A tryptophan on a loop of the target, a polymerase nucleotidyl transferase domain-containing protein, marked the site where the starting nanobody rested its framework. All structures and binding outcomes here were predicted by computer, and none was measured.

Target: MDERVREIIKRIVEEADPDKVILFGSRAKGEGTKWSDYDICVLKSDRVKRNELEKRIYLKLFGIGVPVDIIVETMDRFEELKGNKFLIYHEIARYGRTIYEK

Starting nanobody: EVQLVESGGGVVQPGGSLRLSCAASGFTISDYNMYWYRQAAGIERELIASINRSGLIIYVDSVKGRFTISRDNSENTMYLQMNSLRAEDTGLYYCAKMAPNFRSGGGLYRYKFDVWGQGTLVTVSS

Co-folded model of the target and the binder:
């Protein structure tokens, strides 16, 4: 496991206490460069203020030295939306790599 | 055509100021996460500041309080105001757009590539 992925998991768990964390995008597909974003989906069972939690996680991860992009969603909403090919949740479900699960 | 062009670099004394510009064409700058990187001779580029598509601004500790990022959406341009410059700030400064995989609310962007400018040189010398 990549040292940066390990650090990302640590910081997200400390900030958000998530139920599941999924790496997606070019890095999950093995297509990324060292400059590519870490695209991270953070799933929680309980409803949260998604935008606020996304900002807190973004701030927590900034110091790892590469850009990140964060989407927070509930487990129920993710399950509902993952079949919709016009939403990112379809890509997350199909090509994402679970990097943390309670 | 998607392009970023940096300008505003130059030679300045320690303690001086410079303002860098990053002009974007072919896309709307406020739709994307935008970044400033710098590269000193012999080392890898380092991320120094960002403004994301929601307007959140972050700096690394070494520039916090001295550098200010801003953007002018009517000119489709991002800026980096650099004050209290030090010798260690010498380097080639790049702006970058990272391709988002998604919009707010989970919608997909179909246009998925990163863009780098050519860089503008900042030299801080006594």
């Amino acid at each position: 496991m990549d040292e940066r992925v390990r650090e990302i998991i640590k910081r997200i768990v400390e900030e958000a206490d998530p139920d599941k964390v999924i790496l997606f995008g070019s890095r999950a597909k093995g297509e990324g460069t060292k400059w590519s974003d870490y695209d991270i989906c953070v799933l929680k069972s309980d409803r949260v203020k998604r935008n606020e939690l996304e900002k807190r996680i973004y701030l927590k991860l900034f110091g790892i030295g590469v850009p990140v992009d964060i989407i927070v969603e509930t487990m129920d909403r993710f399950e509902e939306l993952k079949g919709n090919k016009f939403l990112i949740y379809h890509e997350i479900a199909r090509y994402g790599r679970t990097i943390y699960e309670k | 055509e998607v392009q970023l062009v940096e300008s505003g670099g130059g030679v300045v004394q320690p303690g001086g100021s410079l303002r860098l510009s990053c002009a974007a064409s072919g896309f709307t700058i406020s739709d994307y996460n935008m970044y400033w990187y710098r590269q000193a001779a012999g080392i890898e580029r380092e991320l120094i500041a960002s403004i994301n598509r929601s307007g959140l601004i972050i700096y690394v500790d070494s520039v916090k309080g001295r550098f200010t990022i801003s953007r002018d959406n009517s000119e489709n341009t991002m800026y980096l105001q650099m004050n209290s410059l030090r010798a260690e700030d010498t380097g080639l400064y790049y702006c970058a757009k990272m391709a988002p995989n998604f919009r707010s609310g989970g919608g997909l962007y179909r246009y998925k590539f990163d863009v780098w400018g050519q860089g503008t040189l900042v030299t801080v010398s006594s």

Residues are numbered sequentially along each chain, not by an antibody scheme. That tryptophan, target W35, lay against binder Y37, R45 and W116. CDR2 covered the target's helical Y58, L59 and F62, while CDR3 reached its strand residues D69 and I71 and the stretch from F86 to I88. Each mutant was built from and compared with the parent, the best design up to that point.

## Mutant 1: positions 100 and 102

P100→R/F102→Y ranked lower and was dropped. In the parent's CDR3, P100 grazed target D69, and F102 lay against target F24, D69, I71 and I88. The mutant could not be placed reliably, leaving the cause unclear.

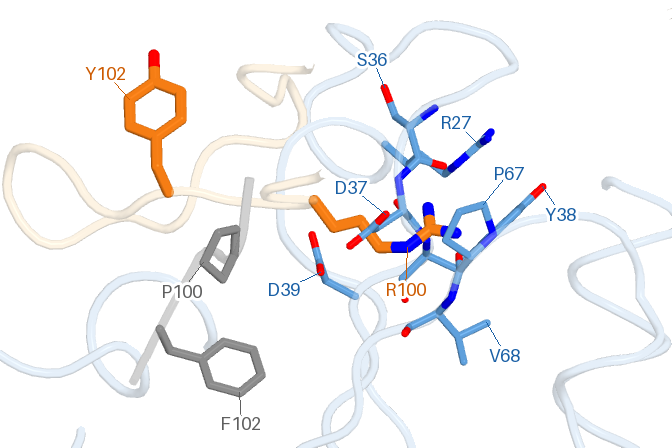
P100→R/F102→Y overlaid on the parent's pose near target D37, D39 and P67, with old side chains gray, new ones orange and target residues blue. The close-ups each come from a single predicted structure, whose polar contacts are dashed; the text goes by what most predictions agree on, which may be fewer bonds.

## Mutant 2: positions 56 and 102

L56→V/F102→Y ranked about level, so the parent stayed. Tyrosine kept phenylalanine's packing and added hydrogen bonds to the backbone of target I70 and I71, while the shorter valine in CDR2 lost target Y58. Gains and losses may have cancelled.

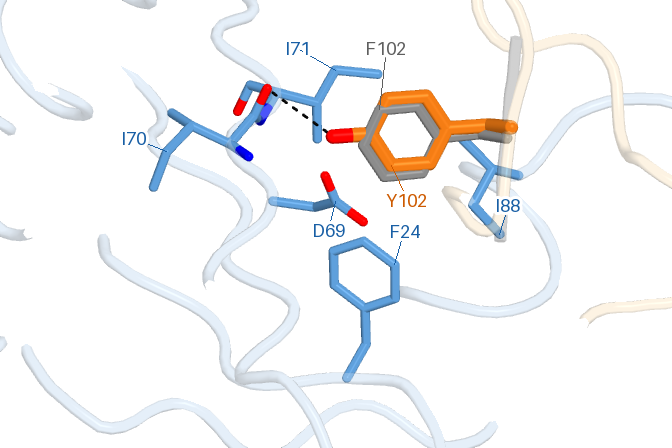
F102→Y among target F24, D69, I70, I71 and I88.

## Mutant 3: positions 54 and 100

S54→L/P100→R was computed to be strongly unfavorable. Binder S54 and P100 had only brushed target K55 and D69, respectively. With no trustworthy mutant structure, such light contacts did not explain the drop.

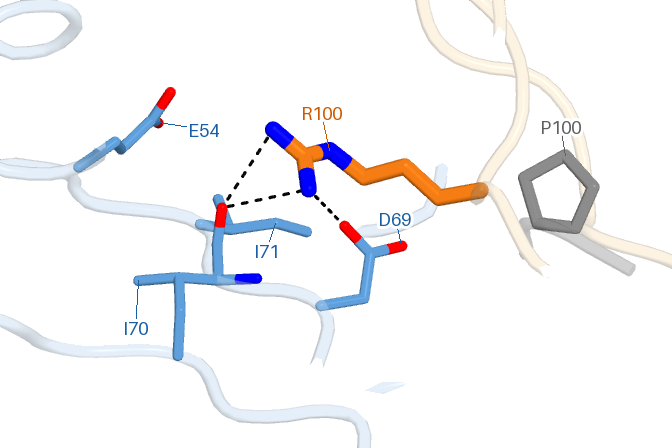
P100→R near target E54, D69, I70 and I71.

## Mutant 4: positions 102 and 114

With F102→Y/D114→S, the modelled interaction got much weaker, and its geometry was uncertain. Binder D114 had scarcely reached target S36. Tyrosine was tolerated in mutant 2, so suspicion fell on the serine or the combination.

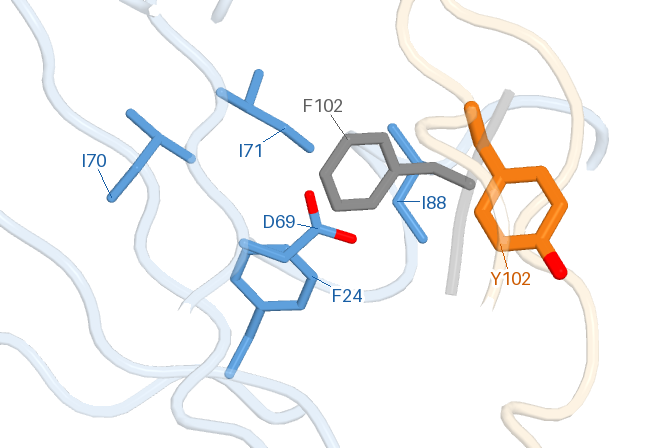
F102→Y beside target F24, D69, I71 and I88.

## Mutant 5: positions 58 and 98

I58→A/M98→G was expected to be a weaker binder. Binder I58 had covered target Y58, L59 and F62, and M98 in CDR3 had met target D37 and P67. Trimming both may have removed too much packing, though no dependable structure emerged.

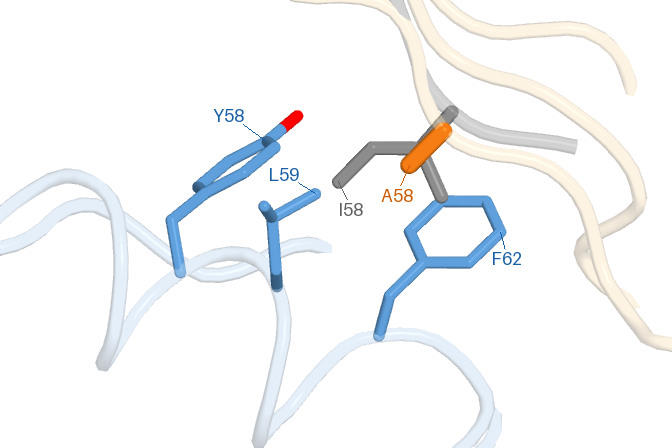
I58→A facing target Y58, L59 and F62.

## Mutant 6: positions 50 and 59

S50→G/Y59→W ranked far lower. Glycine removed the CDR2 hydroxyl that had hydrogen-bonded to target Y58, and tryptophan enlarged a residue that had skimmed target F62. Either could have mattered, as the mutant's placement was unresolved.

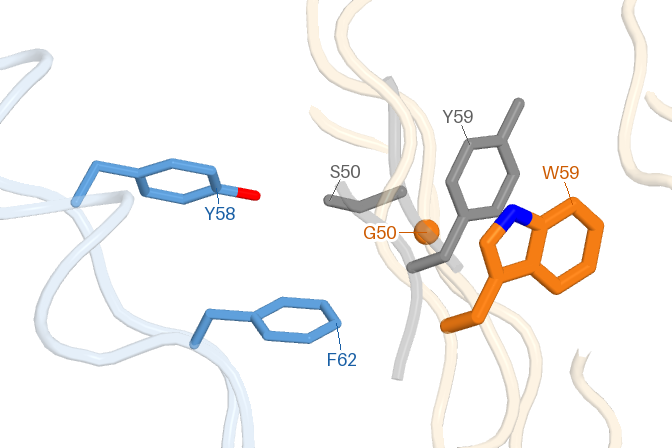
S50→G/Y59→W beside target Y58 and F62.

## Mutant 7: positions 56 and 100

L56→V/P100→R was computed to be highly unfavorable and gave no reliable complex. Valine, facing the target's K55 and L59, had been tolerated in mutant 2. This suggested that replacing CDR3's rigid proline with arginine suited this parent poorly.

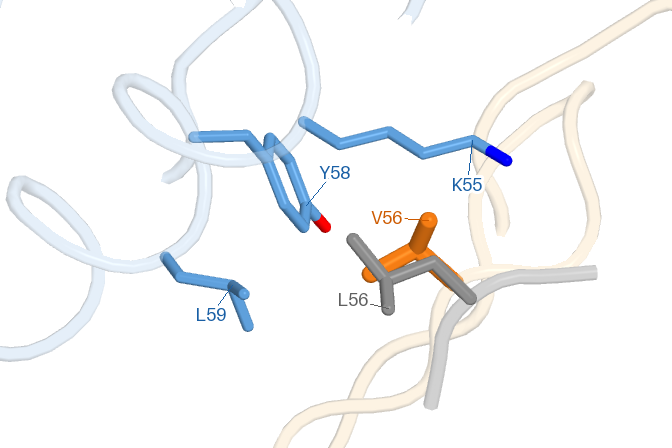
L56→V against target K55, Y58 and L59.

## Mutant 8: positions 58 and 107

I58→A/G107→I ranked higher and became the parent. Alanine retained contact with target F62, while I107, like the glycine, only grazed target F86 and L87. Binder L108 traded packing on target F86 for a backbone hydrogen bond. Isoleucine may have stiffened CDR3 usefully, but neither change was tested alone.

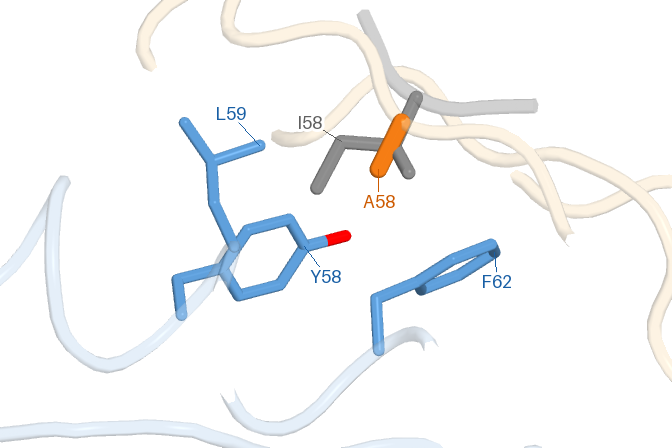
I58→A beside target Y58, L59 and F62.

## Mutant 9: positions 100 and 102

P100→R/F102→Y was computed to be favorable and was carried forward. Y102 hydrogen-bonded to target D69, and binder N33 and Y35 gained hydrogen bonds to target D37. R100 found no lasting partner. The same pair had ranked lower as mutant 1, so its effect apparently depended on the intervening changes.

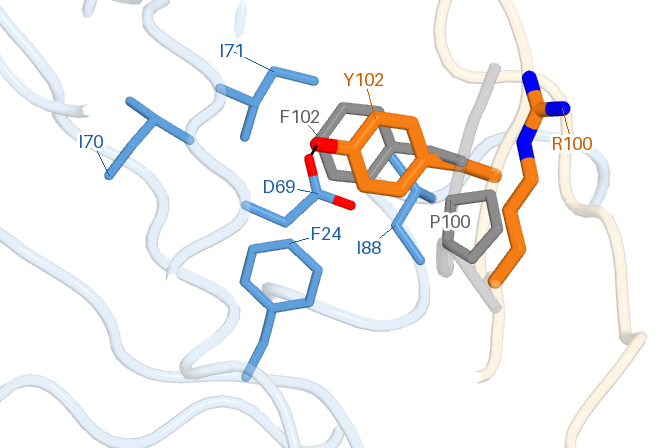
P100→R/F102→Y near target F24, D69, I71 and I88.

## Mutant 10: positions 35 and 108

Y35→N/L108→Y made the modelled interaction much weaker. In CDR1, Y35 had bonded to target D37 and lain against F62 and P67, while binder L108 had met target F86, L87, I88 and E91. Asparagine probably lacked tyrosine's reach, but without a credible structure neither change could be singled out.

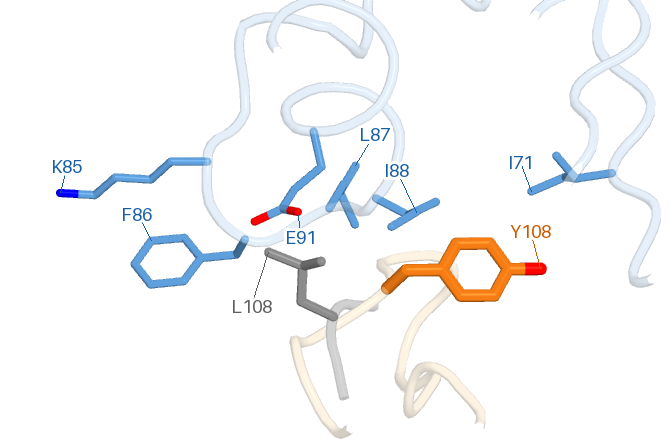
L108→Y overlaid on the parent's pose near target F86, L87, I88 and E91.

## Mutant 11: positions 102 and 105

Y102→K/G105→I was expected to be a far weaker binder. Lysine gave up the ring's packing and its hydrogen bond to target D69, merely brushing I88. New contact between binder I105 and target F86 did not compensate. A flexible, charged chain probably fitted the largely hydrophobic patch poorly.

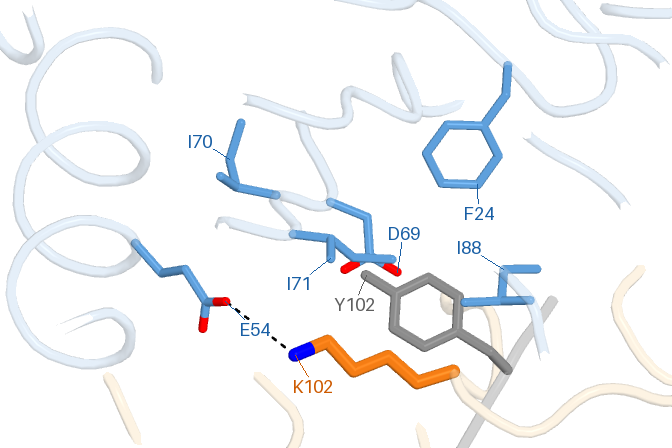
Y102→K among target F24, D69, I71 and I88.

## Mutant 12: positions 50 and 98

S50→V/M98→H ranked lower. Valine touched target Y58 but could not replace serine's hydrogen bond. Histidine met target P67 instead of D37, and binder N33 and Y35 lost their bonds to D37. These polar losses plausibly outweighed a new salt bridge from binder R100 to target D69.

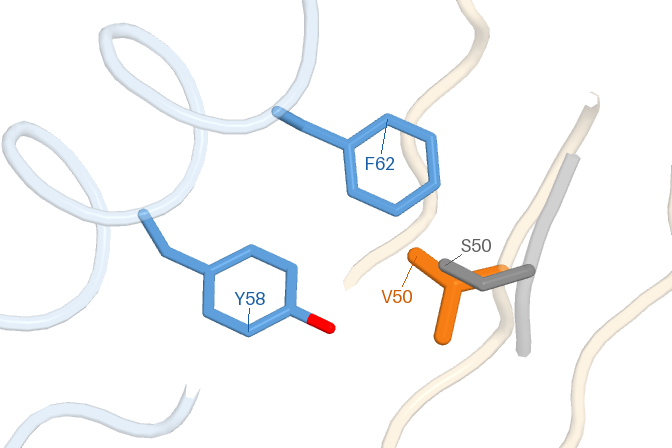
S50→V next to target Y58 and F62.

## Mutant 13: positions 56 and 106

With L56→V/G106→R, the modelled interaction got stronger, and both changes were kept. V56 preserved leucine's contacts. R106 retained the backbone bond to target I88, packed against I71, I88 and Y89, hydrogen-bonded to Y89 and formed a salt bridge with E54. These additions probably outweighed repulsion from nearby target R50.

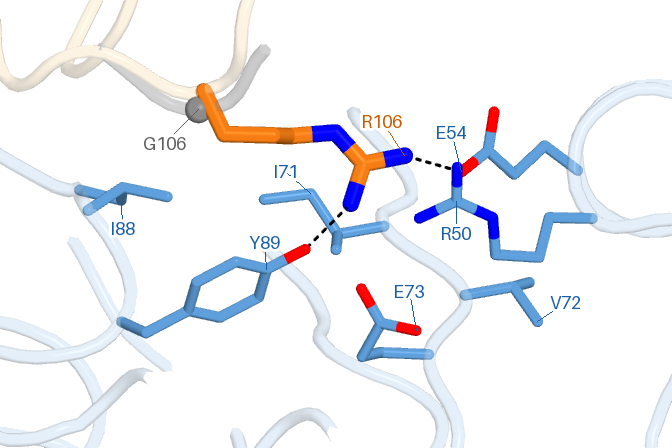
G106→R among target R50, E54, I71, I88 and Y89.

## Mutant 14: positions 101 and 106

N101→S/R106→K was computed to be unfavorable. Serine lost asparagine's hydrogen bond to target D39. Lysine kept the positive charge but contacted only target L87, suggesting that arginine's broad, hydrogen-bonding tip mattered, although the two losses could not be separated.

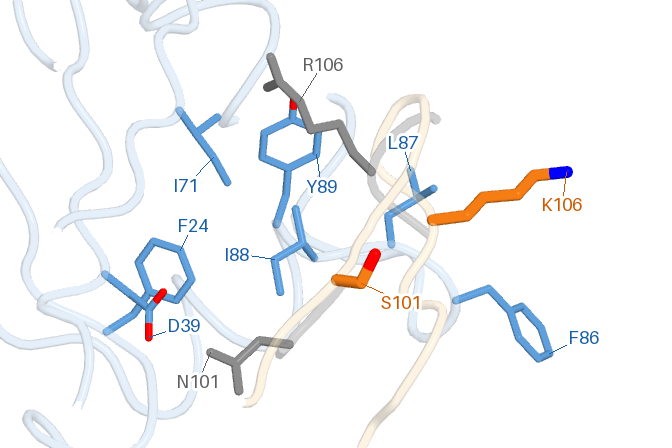
N101→S/R106→K near target D39, L87, I88 and Y89.

## Mutant 15: positions 98 and 108

M98→S/L108→F was expected to be a stronger binder and became the parent. Serine loosened contact with target D37. Phenylalanine kept the backbone bond to target F86 and the packing on I88 and E91, but lost L87. The benefit may have been indirect, since binder N101 now met target F24 and binder D114 hydrogen-bonded to target S36.

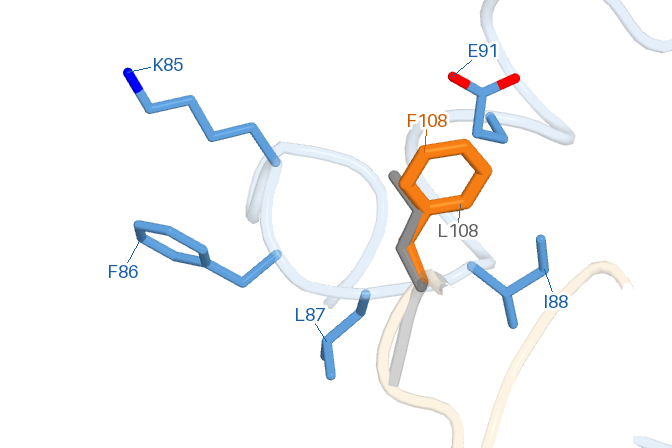
L108→F beside target F86, L87, I88 and E91.

## Mutant 16: positions 33 and 108

N33→L/F108→N ranked far lower and was discarded. Leucine exchanged CDR1's hydrogen bond to target D37 for contact with Y58, and binder Y35 also let go of D37. N108 held no stable contact with the target. Two separate anchors thus seemed to loosen together.

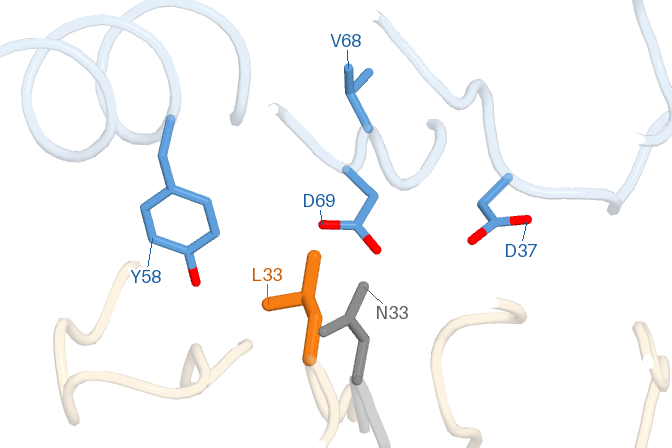
N33→L near target D37, Y58, V68 and D69.

## The final design

Mutant 15 was the best overall and ranked far higher than the start, carrying L56→V/I58→A/M98→S/P100→R/F102→Y/G106→R/G107→I/L108→F.

Final sequence: EVQLVESGGGVVQPGGSLRLSCAASGFTISDYNMYWYRQAAGIERELIASINRSGVIAYVDSVKGRFTISRDNSENTMYLQMNSLRAEDTGLYYCAKSARNYRSGRIFYRYKFDVWGQGTLVTVSS

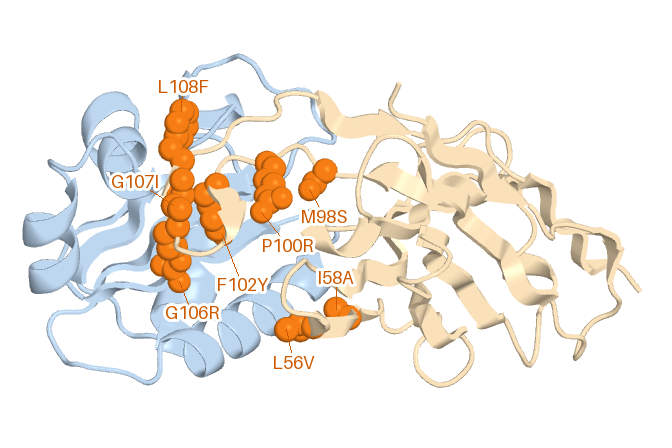
The final complex, with the target pale blue, the binder pale orange and side chains that differ from the start as orange spheres.

## What this target wants

The predictions favored a CDR3 gathered around target I88: an aromatic ring at binder position 102, arginine at 106 reaching target E54 and Y89, and leucine or phenylalanine at 108 with its backbone bonded to target F86. They also favored polar partners for the target's aspartates, with binder N33 and Y35 at D37, N101 at D39, and R53 and Y102 at D69.

On the target's Y58 and F62 face, binder S50 supplied a hydrogen bond, and small hydrophobic residues sufficed at 56 and 58. The framework contacts around target W35 persisted but were never varied.

The predictions disfavored mutants that removed those hydrogen-bonding groups or put lysine at 102 or 106, or asparagine or tyrosine at 108. Because changes came in pairs, and one pair reversed its outcome on a new parent, each preference is best treated as dependent on its surroundings.